# Reshaping a nanobody interface against a DUF6894 protein

The target is a DUF6894 family protein from Methylobacteriaceae, or possibly one domain of it. The binding site spans a helix, several strand positions and a loop, mixing hydrophobic side chains with charged ones.

Target sequence: MSRYFFDINDGNLLRDEVGRDLEGGEIMRAEALQVAASLMQAEAGDAKETAFVLTVRNETGGECLRIRLVCQVEDFPAHSA

Starting nanobody (VHH): EVQLVESGGGLVQTGGSLRLSCTASGSISRFFAMGWYRQVPGTQYELVAGIISGVLKQYEDSVKGRFTISRDNAKNTLYLQMNSLKPEDTGMYYCAGRIRREPLKSWGQGTQVTVSS

Residues are numbered sequentially along each chain, not by an antibody scheme. On the target, the helix contributes V35, S38, L39, A42 and E43, the strands R3, F6, I8 and R20, and the loop D10, G11, N12, L14, D16, E17 and V18. Below, target residues are always labelled as such, and all others belong to the nanobody.

Every structure and every effect on binding here is computed, not measured. Each variant is built on and compared with the reference, the best design so far, which is initially the starting nanobody.

## 1. R101->I

R101, in CDR3, makes backbone hydrogen bonds with target D10 and N12. If isoleucine is introduced, the predicted verdict for binding is impairment.

I101 keeps the bond to target N12 but loses the one to target D10, and F32 slips off target L14. A β-branched residue may distort the local backbone, so side chains can matter even where backbone atoms make the bonds.

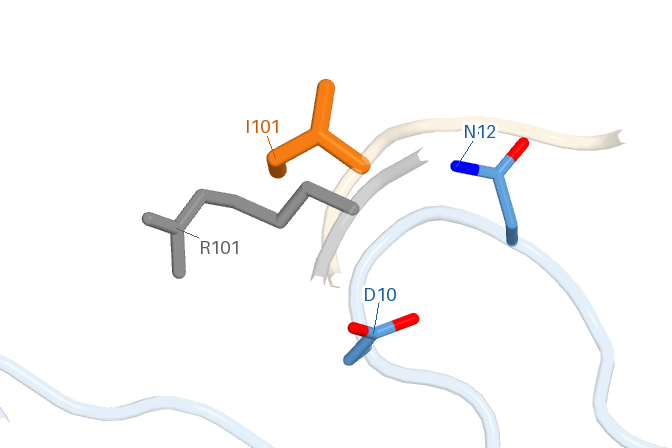
R101->I beside target D10 and N12, with the old side chain in gray, the new one in orange and target residues in blue. In every panel, a dashed line is a polar contact in that particular model; the text goes by what most predictions agree on, which may be fewer bonds.

## 2. I52->Y + R100->F

I52 in CDR2 rests against target L14, while R100 in CDR3 forms a salt bridge with target E43. If you make both substitutions, predicted binding goes down sharply.

The variant cannot be placed reliably on the target. Crowding at position 52 and the missing charge at position 100 are both plausible causes, and this pairing cannot separate them.

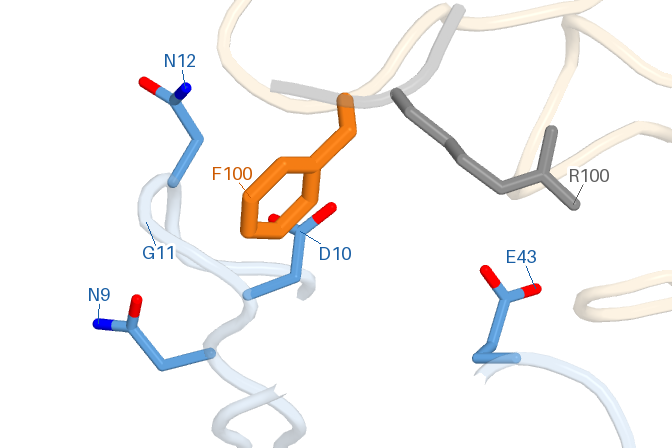
R100->F, with the variant laid onto the earlier design's pose, near target N9, D10, G11, N12 and E43.

## 3. A33->Y

A33 in CDR1 offers only a methyl side chain to target L14. Introduced into the reference, tyrosine produces a predicted gain in binding.

Y33 still contacts target L14, and framework L47 now meets target V18. The broad ring probably covers the leucine more fully than alanine can. This variant becomes the reference.

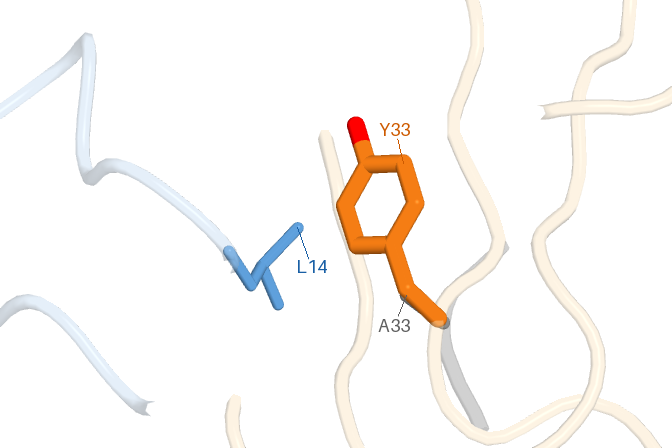
A33->Y next to target L14.

## 4. R98->Y

R98 in CDR3 forms a salt bridge with target D10. With tyrosine in its place, the computed verdict is severe impairment.

Y98 finds no lasting partner. E102 gains a backbone hydrogen bond to target N12, but R101 loses its own, and F32 parts from target F52. A neutral ring cannot replace the charge pair, and its bulk may also disturb the neighbouring residues.

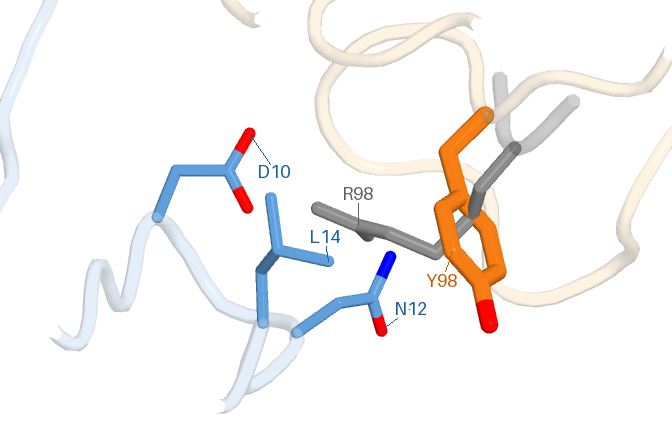
R98->Y with target D10, N12 and L14.

## 5. F32->Y

F32 in CDR1 nestles among target I8, D10, L14, E43 and F52. If you change it to tyrosine, modelled binding falls steeply.

No dependable binding arrangement emerges. Tyrosine adds only a hydroxyl, which suggests that the ring's tip sits where there is neither spare room nor a good partner for a polar group.

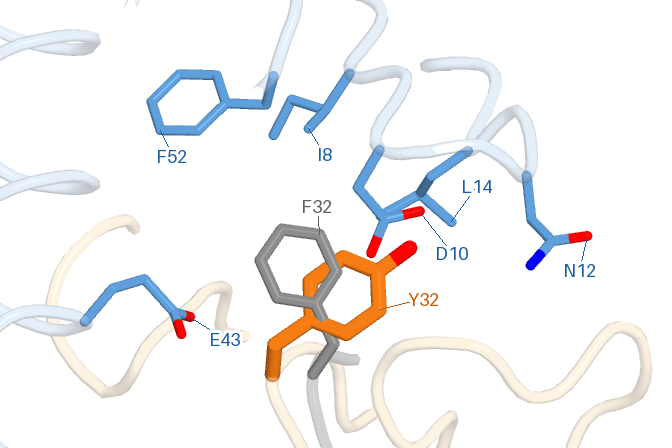
F32->Y among target I8, D10, N12, L14, E43 and F52.

## 6. Y33->L

Y33, carried forward from variant 3, lies against target L14. Placed in the reference, leucine produces a predicted loss in binding.

L33 still reaches target L14, but R101 no longer rests on target D10. Hydrophobicity alone seems insufficient here, and the flat aromatic ring may also help support CDR3.

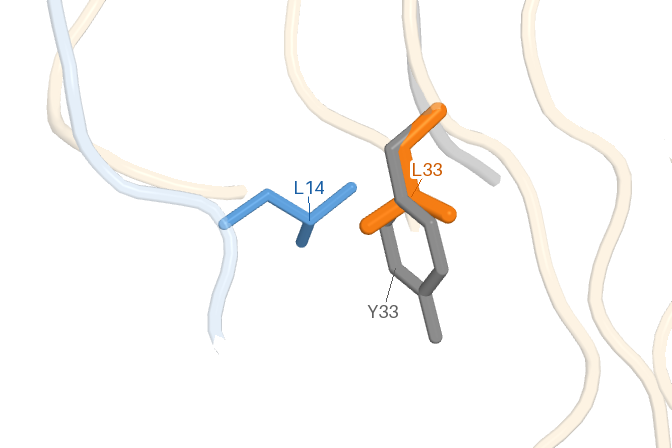
Y33->L next to target L14.

## 7. R98->T

This substitution swaps the long arginine that pairs with target D10 for a short, neutral, polar residue. If threonine is introduced, the expected result is impaired binding.

T98 makes no consistent contact with the target, and the packing between R101 and target D10 disappears. Threonine probably lacks both the reach and the charge needed, though the penalty is milder than with tyrosine.

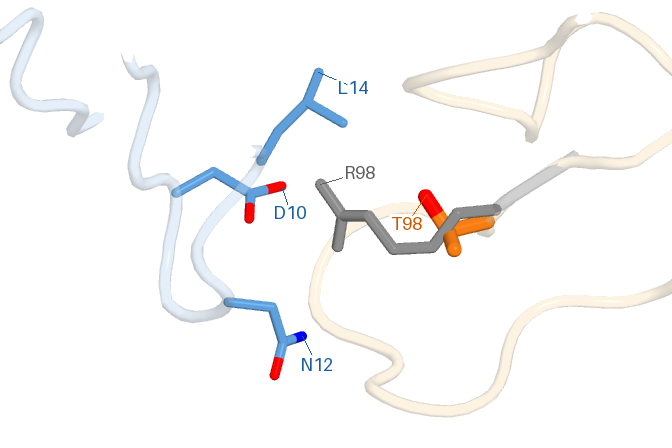
R98->T with target D10, N12 and L14.

## 8. Y33->P + Q58->Y

Y33 covers target L14, and Q58 in CDR2 hydrogen-bonds to target D16. If you make these substitutions together, predicted binding drops a long way.

The modelled complex is too uncertain for its contacts to be read. Proline removes the ring and constrains the CDR1 backbone, while tyrosine at position 58 may disrupt a polar contact. Either or both could be responsible.

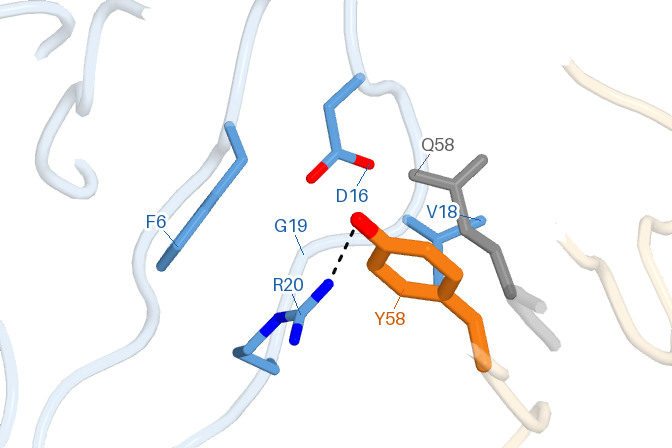
Q58->Y near target F6, D16, V18, G19 and R20.

## 9. S53->Y

S53 in CDR2 sits against target E43 and hydrogen-bonds to it. Introduced into the reference, tyrosine produces a large computed loss in binding.

The nanobody no longer settles into a trustworthy position. Both residues carry a hydroxyl, but tyrosine holds it much farther from the backbone, on a ring that probably does not fit this close approach to the helix.

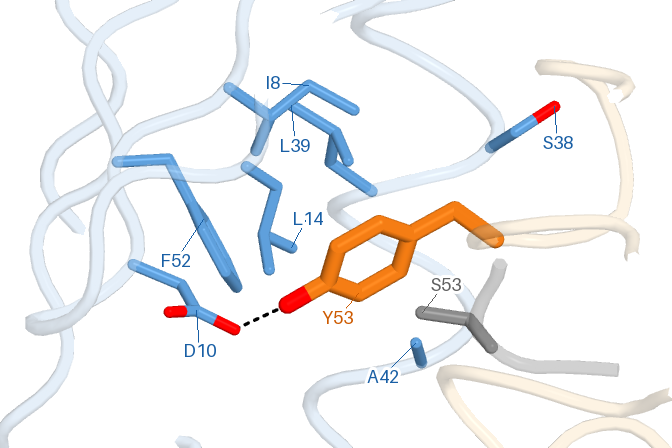
S53->Y with target I8, D10, L14, S38, L39, A42 and F52.

## 10. P103->A + L104->K

Both CDR3 positions are peripheral: P103 only grazes target N12, and L104 has no regular partner on the target. If the pair is introduced, the predicted verdict is improvement.

A103 and K104 engage the target no more than their predecessors, and I52 loses a contact with target L39, so the contacts do not explain the gain. A more relaxed loop or added positive charge toward an acidic target might contribute, but neither substitution can be credited alone. Both join Y33 in the new reference.

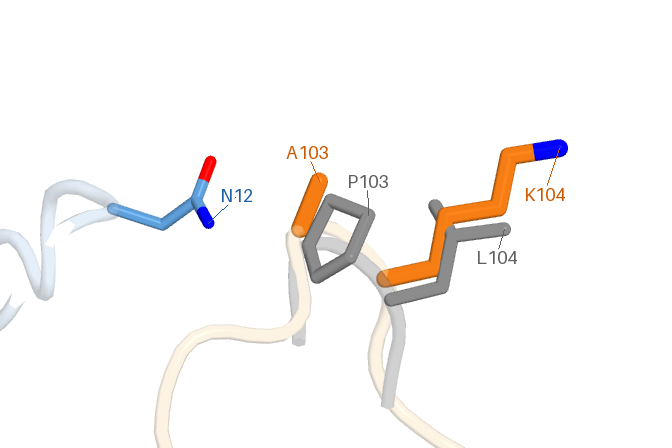
P103->A + L104->K near target N12.

## 11. F32->K

The F32 ring contacts hydrophobic target I8, L14 and F52 as well as acidic target D10 and E43. If you put lysine here, binding is predicted to go down sharply.

K32 forms a salt bridge with target E43, but the ring's packing is gone. CDR2 contacts also rearrange, with Q58 losing its hydrogen bond to target D16. A new charge pair apparently cannot pay for vacating a hydrophobic pocket.

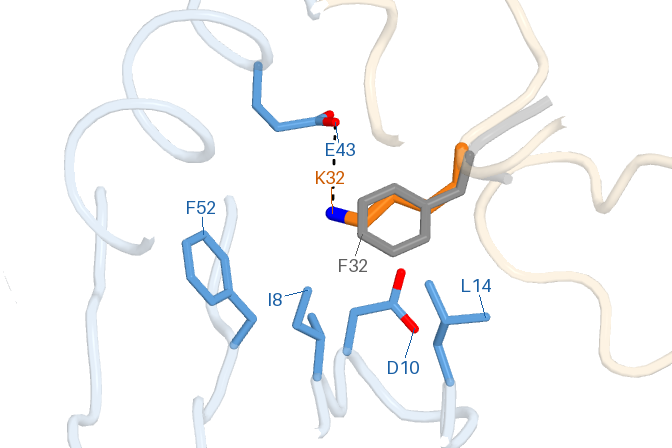
F32->K among target I8, D10, L14, E43 and F52.

## 12. R101->G

In the reference, R101 leans on target D10 and makes backbone hydrogen bonds with target D10 and N12. Removing its side chain produces a modelled loss in binding.

G101 merely brushes target N12, and new contacts from R98 to that residue do not make up the difference. Glycine may leave the loop too flexible. Together with the isoleucine result, this suggests that arginine helps hold the backbone in a bonding shape.

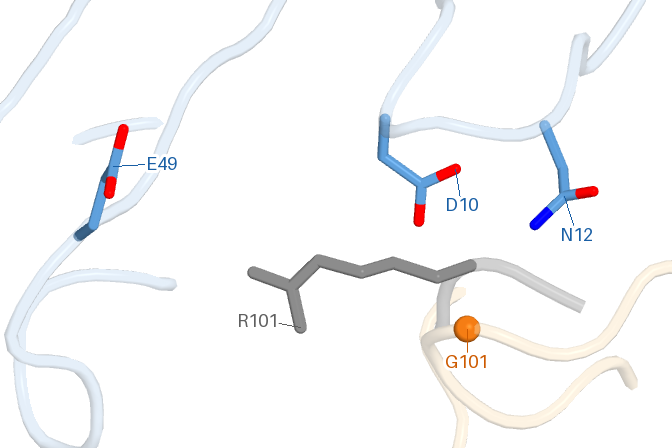
R101->G with target D10, N12 and E49.

## 13. F32->W

Here the phenylalanine lodged among target I8, D10, L14, E43 and F52 gives way to a larger aromatic. If tryptophan is introduced, the computed verdict is severe impairment.

The prediction yields no reliable placement, probably because the double ring is too big. With tyrosine and lysine also disfavoured, the pocket appears selective for both size and nonpolar character.

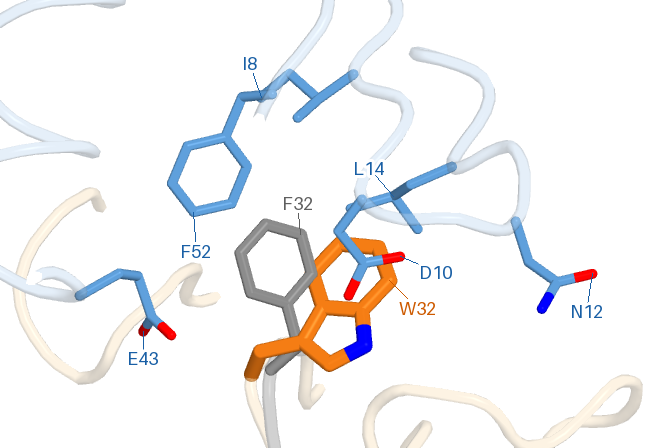
F32->W, with the variant laid onto the earlier design's pose, among target I8, D10, N12, L14, E43 and F52.

## 14. R100->G

R100 lies along target E43 and forms a salt bridge with it. If you replace it with glycine, predicted binding falls steeply.

The binding geometry becomes uncertain. Unlike variant 2, this one isolates position 100 and shows that it matters on its own. The lost charge pair is a likely cause, although extra loop flexibility could contribute.

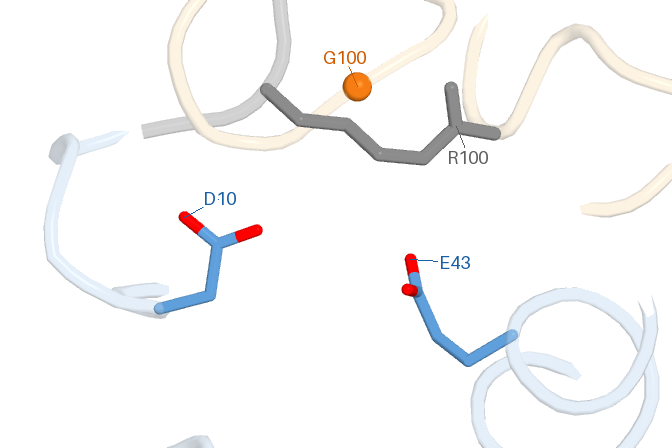
R100->G near target D10 and E43.

## 15. R98->K

R98 pairs with target D10, and lysine carries the same positive charge. Introduced into the reference, it produces a predicted loss in binding.

K98 keeps the salt bridge, and R101 even gains one with target D46, but F32 loses contact with target D10. Charge thus seems to be only part of the requirement. Arginine's longer reach and flat guanidinium group may set a geometry that lysine, threonine and tyrosine cannot.

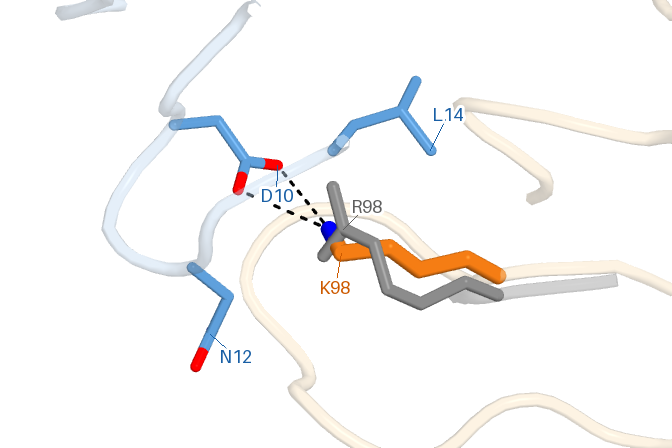
R98->K with target D10, N12 and L14.

## 16. I52->T + R101->G

In the current reference, I52 touches target I8 and L14, while R101 makes its backbone bonds with target D10 and N12. With both substitutions, the expected verdict is severe impairment.

T52 contacts target L39 instead, G101 only skims target D10 and N12, and F32 loses target F52. Because R101->G alone costs less against the same reference, threonine probably adds a penalty by thinning the hydrophobic contact.

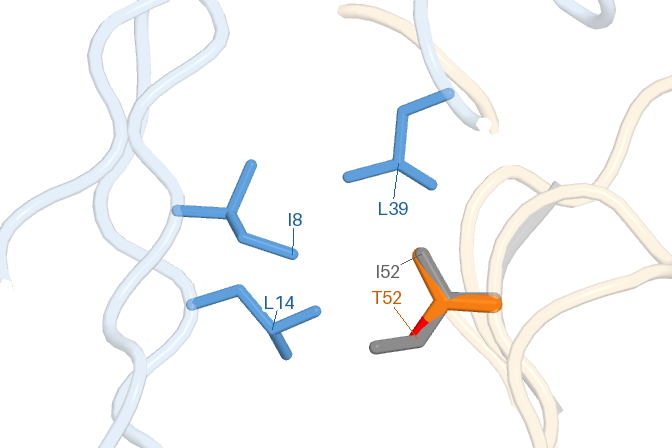
I52->T with target I8, L14 and L39.

## 17. Y59->I

Y59 in CDR2 makes only glancing contact with target V18. If you substitute isoleucine, predicted binding stays about where it is.

I59 is similarly marginal. Nearby, I52 picks up target L39, while L56 trades target L39 for target V35. Position 59 seems too peripheral for this exchange to matter, and the reference keeps its tyrosine.

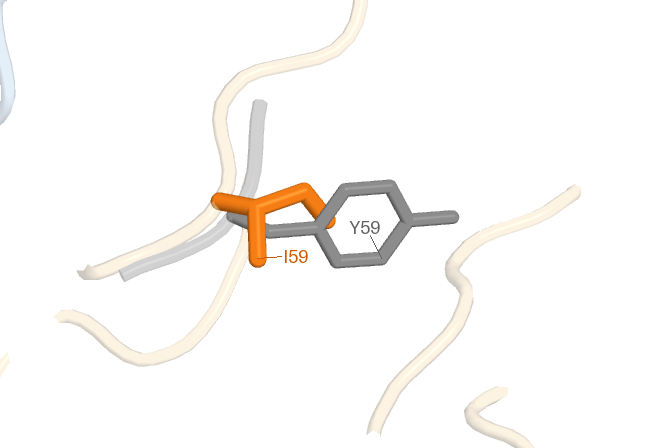
Y59->I, with no target residue close enough to be drawn.

## 18. S53->G

S53 touches target E43 and hydrogen-bonds to it. Introduced into the reference, glycine produces a computed loss in binding.

The nanobody shifts, and G53 makes a backbone hydrogen bond to target S38. F32 and V55 gain contacts on the helix, but F32 and I52 both leave target L14, and F32 also leaves target F52. Serine may fix the nanobody's position by being small enough to fit while still bonding to the glutamate.

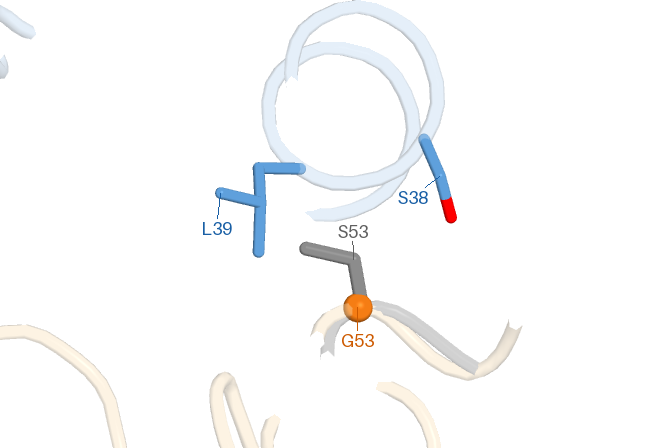
S53->G, with the old binder laid onto the new pose, near target S38 and L39.

## 19. L56->F

L56 in CDR2 rests on target L39 in the helix. If phenylalanine is introduced, the predicted verdict for binding is improvement.

F56 reaches target F6, I8 and V35, while I52 takes up target L39 and Q58 loses contact with target V18. The larger ring likely fills a hydrophobic patch between strand and helix that leucine covers only partly. This variant becomes the reference.

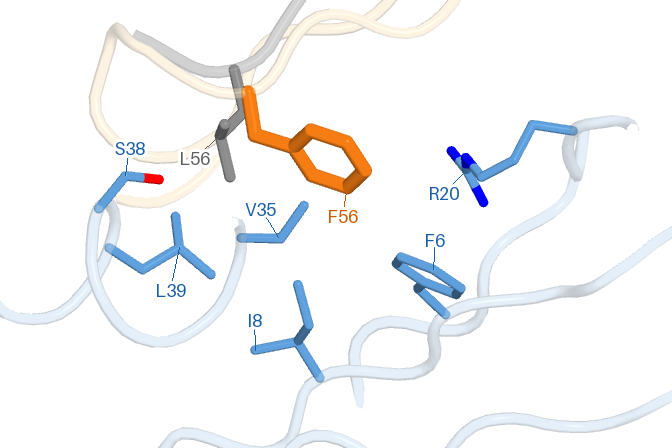
L56->F among target F6, I8, R20, V35, S38 and L39.

## The final design and what the predictions favor

The best design overall carries A33->Y + L56->F + P103->A + L104->K. It is predicted to bind far better than the starting nanobody, with moderate confidence in the modelled interface.

Final sequence: EVQLVESGGGLVQTGGSLRLSCTASGSISRFFYMGWYRQVPGTQYELVAGIISGVFKQYEDSVKGRFTISRDNAKNTLYLQMNSLKPEDTGMYYCAGRIRREAKKSWGQGTQVTVSS

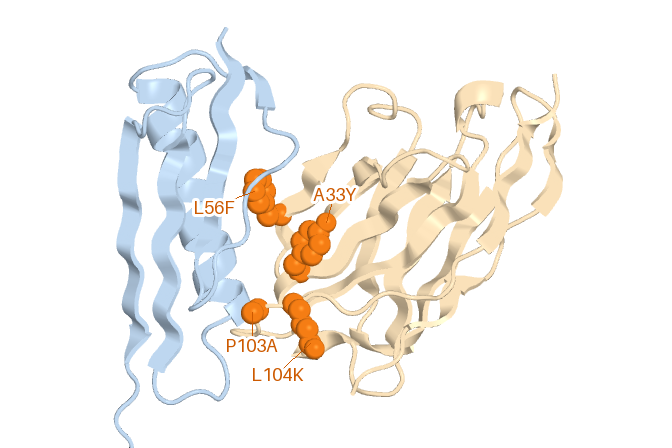
The whole final complex, with the target in pale blue, the binder in pale orange and side chains that differ from the start as orange spheres.

The predictions favor a hydrophobic core built from CDR1 and CDR2. Phenylalanine at position 32 suits the pocket around target I8 and L14, tyrosine at 33 covers target L14, and phenylalanine at 56 spans target F6, I8 and V35. Isoleucine appears to suit position 52, though it is only changed in paired substitutions.

Around that core, they favor precisely placed polar partners for the target's acids: arginine at 98 for target D10, and arginine at 100 with a small serine at 53 for target E43. Arginine at 101 supports backbone bonds to target D10 and N12. The periphery is more permissive, accepting isoleucine at 59 and benefiting from alanine and lysine together at 103 and 104.

The changes they disfavor are adding size or polarity at 32, enlarging or removing the side chain at 53, and replacing the arginines at 98, 100 and 101, even with lysine in the case of 98. The modelled interface does best when those anchors stay intact and aromatic rings extend the hydrophobic contact at 33 and 56.